The target is a type II toxin-antitoxin system RelE/ParE family toxin from Gammaproteobacteria.

Target sequence: MAKYRVTICRSARKELEQLDPMILERIFPKIEALAENPYPPGCLKIQGQKNLWRIRVGDYRVIYSVSEEEKWVDIIAVRHRSKAYRF

Starting nanobody: QVQLQESGGGLVQPGGSLRLSCAASGFTISNIFTRWYRQAPGEEREFVAFIIASFGLLNYADSVKGRFTISRDNGKNTLYLQMNSLKPEDTAVYFCVATDGSGGKSWGQGTQVTVSS

Predicted complex (target, then binder):
Amino acid sequence: MAKYRVTICRSARKELEQLDPMILERIFPKIEALAENPYPPGCLKIQGQKNLWRIRVGDYRVIYSVSEEEKWVDIIAVRHRSKAYRF
Amino acid sequence: QVQLQESGGGLVQPGGSLRLSCAASGFTISNIFTRWYRQAPGEEREFVAFIIASFGLLNYADSVKGRFTISRDNGKNTLYLQMNSLKPEDTAVYFCVATDGSGGKSWGQGTQVTVSS
């Protein structure tokens, strides 16, 4: 039973759809796992943004927001580490 | 034991259509990363299309955009590839592939599609 609802915002959907399928293979399980625990080992809270977090998957960063009140995780961005400025 | 079985391949004339099916057993495909690859003789496997229906995500290789449609039927635990406007260069063995939420990966045995006059 998932403890959180996971959604993907429109811009993050575009980023995910354009990824190499081999990279998406690695990222998708990590996104799904956020439904059970949005704070896995290695997660980092992003400074200056309330309830914004990131996890690392290889050279990529998955940036997401968490609402504890709604039990909701929204995937905000999926970016290569060279482009994930200040996150 | 996760198993994938493709069907629906065959011989078709250029401009024709086929619908491939991939039946899954041992798991439900609704919450997994599912996709199609193809391989022509003497060539490497080539990505065709993916779908992650729980998030409304899908995309296609440029070579098949506008002609192929990936979909699934959760009630039948089946992934589909509707192939329209087929060309000789679409001739290949088509494989379905699934990766579950834990990262486990499964391939089907493949189904032959031949587009020929």

All structures and binding effects here are computational predictions; none comes from a laboratory measurement.

## Variant 1

The binder is modified through N31D, F50P and F55I (numbered sequentially along the chain), and its predicted affinity falls. The variant has no reliable pose, so only the old contacts offer clues. In CDR2, F50 rests on target L24, while F55 covers target V6, I8, F28, I31 and E32. Removing both rings plausibly strips away hydrophobic contact. Binder N31 only grazes the target.

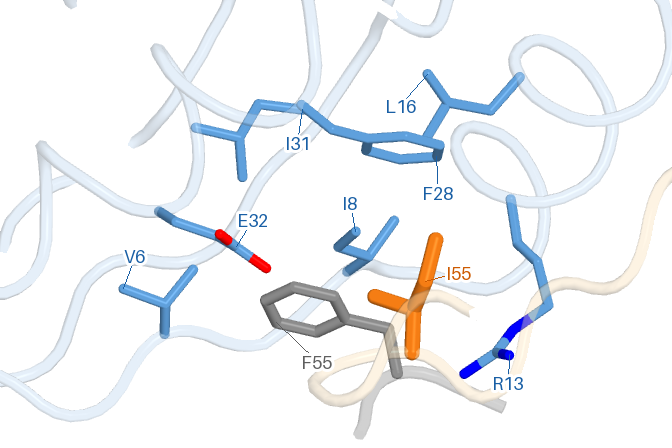
F55I near target V6, I8, F28 and I31, with the old side chain gray, the new one orange and target residues blue. The close-ups each come from a single predicted structure, whose polar contacts are dashed; some don't hold up in repeat predictions, and the text doesn't count them.

## Variant 2

Versus the best design so far, the I32F, R35N, F55Y variant is probably the weaker binder. Its placement is uncertain. In CDR1, I32 has little contact to lose, but R35 forms a salt bridge with target E25 that a short, neutral asparagine cannot reproduce. That looks costlier than F55Y, which keeps an aromatic ring.

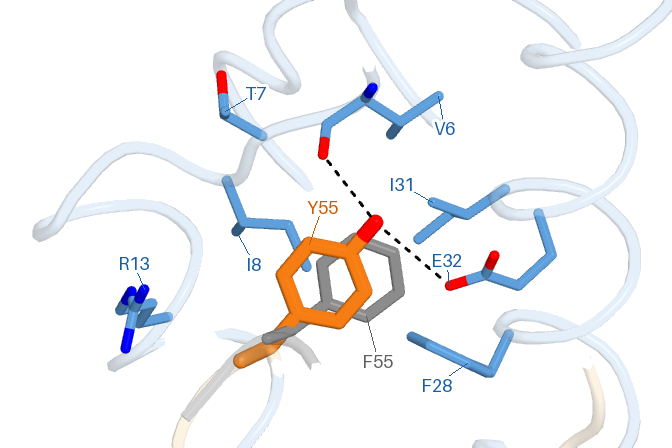
F55Y beside target V6, I8, F28 and E32.

## Variant 3

I'd call F33L, G56R and G101H together a predicted loser for binding, and no trustworthy complex emerges. Binder F33 in CDR1 lies against the target's helical L24, E25 and F28, a surface leucine may cover less well. The edits also add bulk at binder G56, whose backbone hydrogen-bonds to target R13, and at G101 in CDR3, which skims target P29.

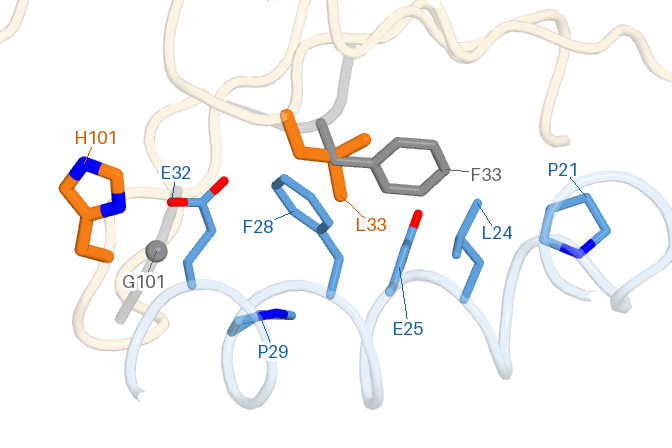
F33L and G101H with target L24, E25, F28 and P29.

## Variant 4

With R35Y, F50N and L58Q in place, the binder is expected to hold the target more loosely. The model cannot place it with confidence. Tyrosine removes the charge that binder R35 offers target E25, and asparagine puts a small polar group where binder F50 meets target L24. Either could matter more than changing binder L58, which hardly reaches target E17.

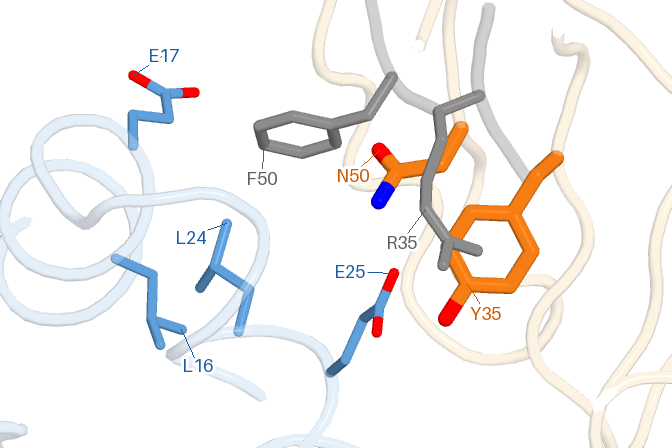
R35Y and F50N near target L16, E17, L24 and E25.

## Variant 5

The binder receives F55Y, G56Y and N59K in CDR2. The predicted outcome is essentially no change, so these edits are not kept.

Binder Y55 stays on target V6, I8 and F28 and adds a hydrogen bond to E32, but gives up target I31. The backbone bonds from binder positions 55 and 56 to target R13 disappear. Binder K59 preserves the bond to the backbone of target E17 and reaches P21. Around target E25, binder Y37 gains a hydrogen bond, T99 loses one and K105 loses its packing. The gains and losses seem to cancel.

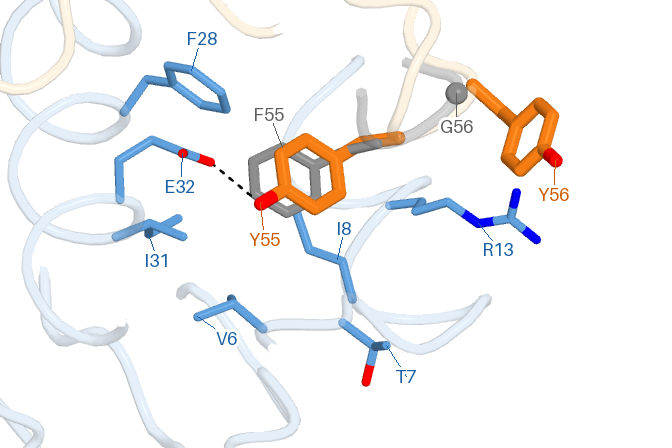
F55Y and G56Y with target V6, I8, R13, F28 and E32.

## Variant 6

The edits N31S, F33R and G103D lower the binder's computed affinity, leaving no dependable pose. Binder N31 and G103 only brush target F28 and P29, respectively, so I suspect F33R most. Arginine might seem a match for target E25, but it replaces a ring that also serves the greasy target residues L24 and F28.

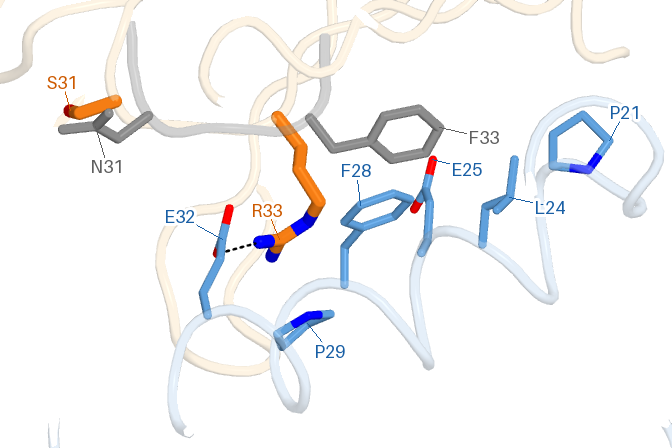
F33R and N31S near target L24, E25, F28 and E32.

## Variant 7

Compared with the best design so far, the I52K, G56Y, L57I variant is probably the stronger binder, and all these CDR2 edits carry forward.

Binder K52 keeps the contact with target F28 and adds a salt bridge to E32. Binder I57 holds target R13, L16 and E17 as leucine did, and also reaches F28. Binder F33 and F50 pick up target P21. These additions apparently outweigh losing the backbone bonds from binder positions 55 and 56 to target R13, though no single edit can take the credit. Y56 itself makes only glancing contact.

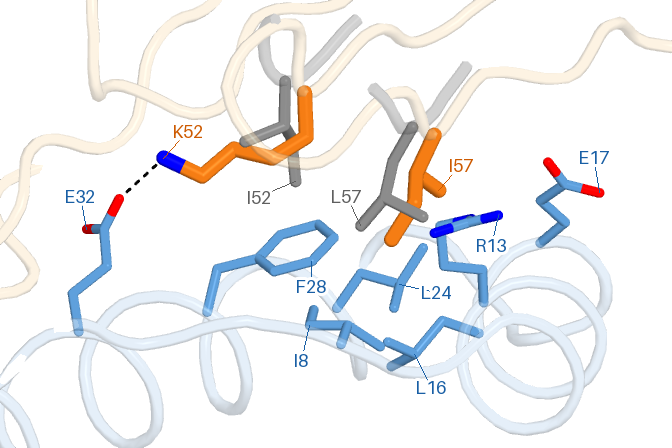
L57I and I52K with target R13, L16, E17, F28 and E32.

## Variant 8

I'd expect F50M, N59Q and S102K to be a losing combination for binding. No convincing pose is found. Binder F50 now spans target E17, P21 and L24, where flexible methionine may be a poor substitute for a flat ring. Glutamine could shift binder N59's bond to the target E17 backbone, although the longer lysine managed it in variant 5. Binder S102 has no steady contact to lose.

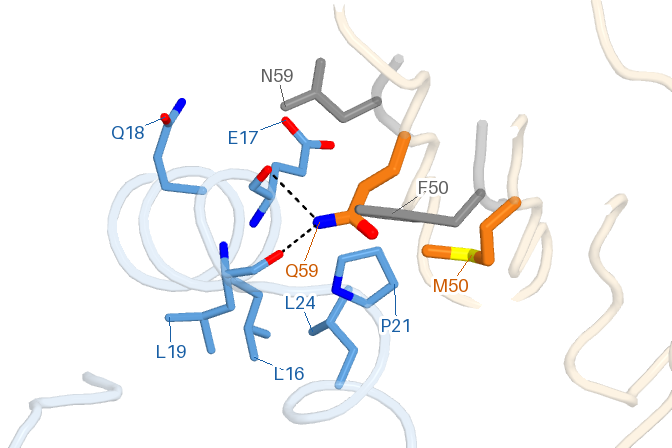
N59Q and F50M near target E17, P21 and L24.

## Variant 9

Once F33V, F55Y and I57P are introduced, the binder is predicted to bind much more loosely. Its position on the target is unresolved. Valine is probably too short to match binder F33's reach from target P21 to F28. Proline may distort CDR2 where I57 meets target R13, L16, E17 and F28. F55Y is less suspect, having appeared in the neutral variant 5.

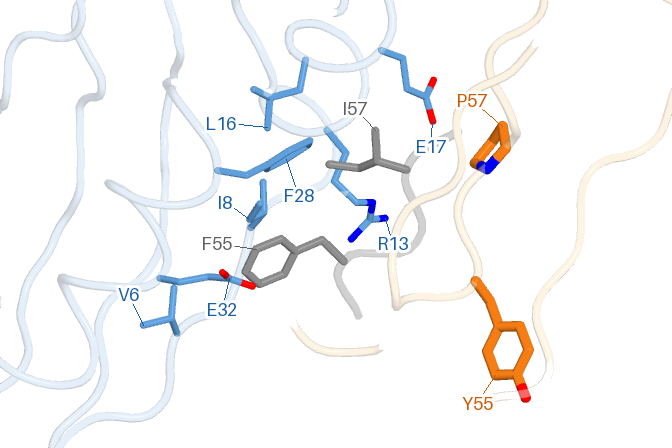
F55Y and I57P, with the variant laid onto the earlier design's pose, near target I8, R13, L16 and F28.

## Variant 10

The next changes are F33Y, R35K and N59S. The computed outcome is a steep decline in binding, with no credible pose. Each edit looks mild, but binder Y33 brings a hydroxyl to a largely nonpolar patch, K35 has less reach toward target E25, and S59 may fall short of the target E17 backbone. Exact geometry seems to matter here.

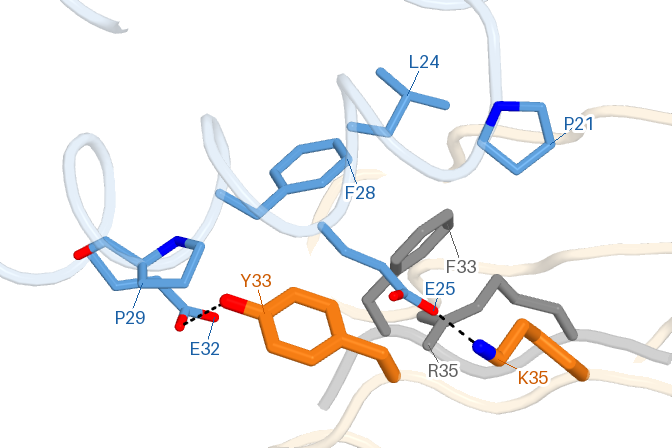
F33Y and R35K with target P21, L24, E25 and F28.

## Variant 11

With F50W, F55V and T99R, the binder's modelled affinity drops sharply. There is no firm structure to inspect. Tryptophan may crowd binder F50's site by target P21 and L24, while valine would cover far less of target V6, I8 and I31 than binder F55 does. Binder T99 in CDR3 touches target E25, but any charge benefit from arginine fails to rescue the set.

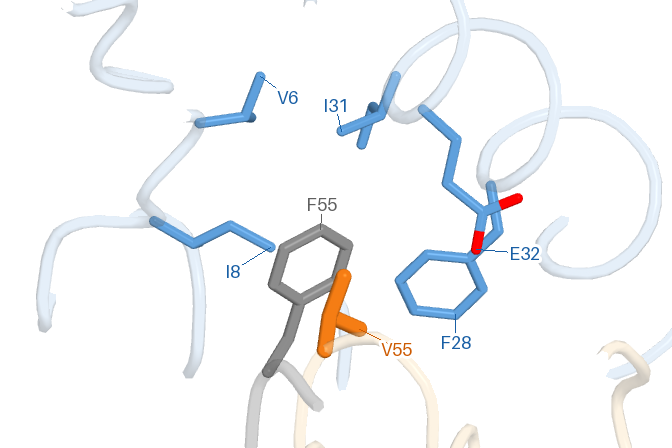
F55V facing target V6, I8, F28, I31 and E32.

## Variant 12

Against the best design so far, the F33I, F50Y, Y56G variant is probably a much weaker binder. It cannot be positioned reliably. Y56G restores the starting residue at a lightly engaged spot, so suspicion falls on the other edits. Binder F33 and F50 both contact target P21 and L24, and losing one ring while adding a hydroxyl to the other may spoil that shared fit.

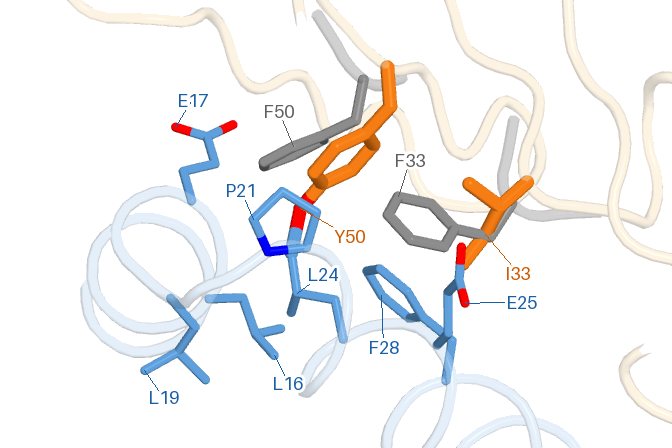
F50Y and F33I near target E17, P21, L24 and F28.

## Variant 13

I'd call Y56Q, N59D and G101R a heavy predicted loser, again without a settled pose. Binder Y56 and G101 make only faint contacts, though arginine could be too bulky at the latter. The clearest chemical problem is N59D: aspartate loses the amide that can donate a hydrogen bond to the target E17 backbone, and brings negative charge near that glutamate.

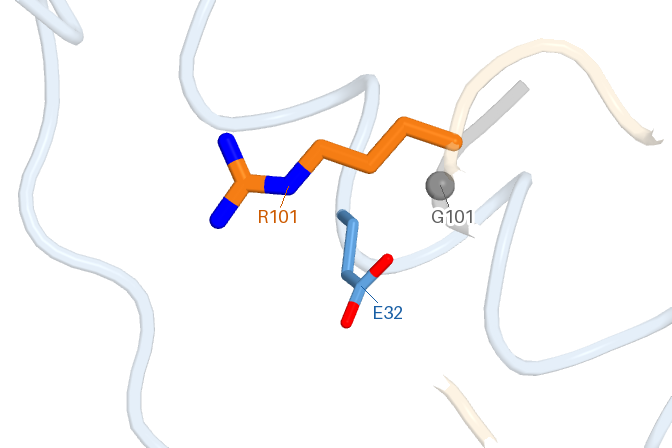
G101R near target E32.

## Variant 14

After K52I, F55L and I57L, the binder is expected to grip the target far more loosely, and its pose is in doubt. Binder I52 and L57 are both starting residues, although restoring I52 forfeits the salt bridge to target E32. The newcomer is L55, which likely cannot fill the broad site over target V6, I8, F28 and I31 as a ring does.

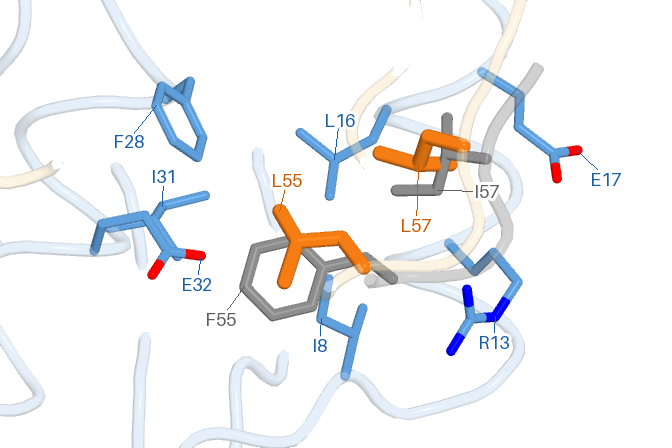
F55L and I57L with target I8, R13, L16, F28 and I31.

## Variant 15

The binder takes T34I, K52I and F55Y. The predicted outcome is a large improvement, and this becomes the best design so far.

Binder I52 trades the salt bridge to target E32 for hydrophobic contact with L24, while keeping F28. Binder Y55 leaves target F28, stays on V6 and I8, and hydrogen-bonds to E32, so that glutamate still has a polar partner. Binder position 34 in CDR1 has no steady target contact before or after, so any effect is presumably indirect.

Meanwhile, binder R35 loses its salt bridge to target E25, F33 loses target P21, and I57 loses target F28. The contacts alone don't explain so large a gain.

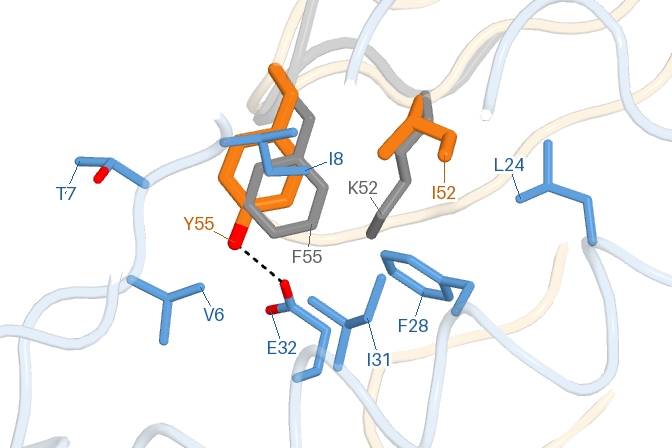
F55Y and K52I with target V6, I8, L24, F28 and E32.

## Variant 16

Through A53P, Y56G and S102R, the binder's predicted affinity rises greatly, and these edits are kept too.

The edited sites hardly engage the target, before or after: binder position 53 has no steady contact, 56 grazes target E17, and 102 grazes target P29. Elsewhere, binder R35 regains its salt bridge to target E25, and L58 gains a backbone hydrogen bond to target E17. Proline's rigidity and glycine's freedom to turn may help CDR2 settle, but that is an inference, and R102 could contribute as well.

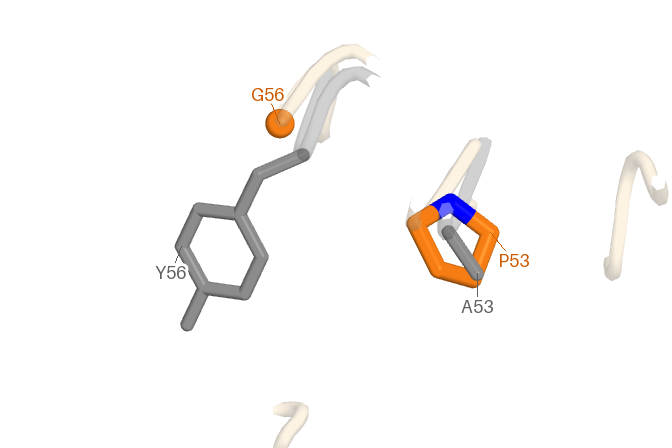
Y56G and A53P, with no target residue close enough to be drawn.

## Variant 17

Relative to the best design so far, the I52T, Y55M, G101D variant is probably far weaker at binding. No clear pose survives. Threonine offers less nonpolar surface to target L24 and F28 than binder I52. Methionine lacks both binder Y55's ring and its hydroxyl for target E32, and binder D101 may be repelled by that same glutamate.

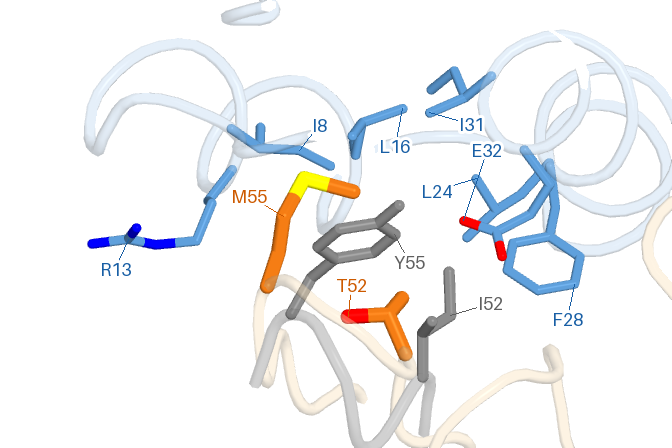
Y55M and I52T, with the variant laid onto the earlier design's pose, near target I8, L24, F28 and E32.

## What this target wants

The best design overall is variant 16, predicted to bind far better than the start and modelled with a confident interface. Its net edits are T34I, A53P, F55Y, L57I and S102R.

Final sequence: QVQLQESGGGLVQPGGSLRLSCAASGFTISNIFIRWYRQAPGEEREFVAFIIPSYGILNYADSVKGRFTISRDNGKNTLYLQMNSLKPEDTAVYFCVATDGRGGKSWGQGTQVTVSS

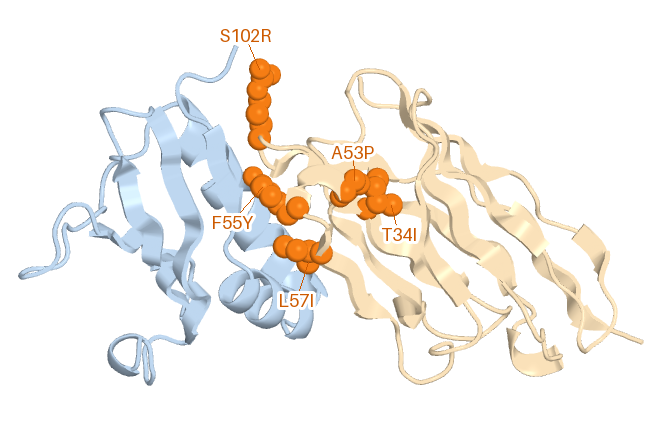
The whole final complex, with the target pale blue, the binder pale orange and side chains that differ from the start as orange spheres.

The predictions favor hydrophobic cover for the target's helical P21, L24 and F28, supplied by binder F33, F50, I52 and framework F47. Binder position 55 appears to need an aromatic ring over target strand residues V6 and I8, with tyrosine also bonding to E32. Binder I57 suits the patch around target R13, L16 and E17.

Polar partners complete the modelled interface: binder R35 and K105 pair with target E25 alongside T99, binder L58 and N59 hydrogen-bond to target E17, and binder N31 bonds to target E32.

Edits always came in groups, so individual lessons are tentative. Still, the predictions argue against replacing binder F33, F50 or R35 even conservatively, against nonaromatic residues at 55, and against adding acidic side chains near the target's glutamates.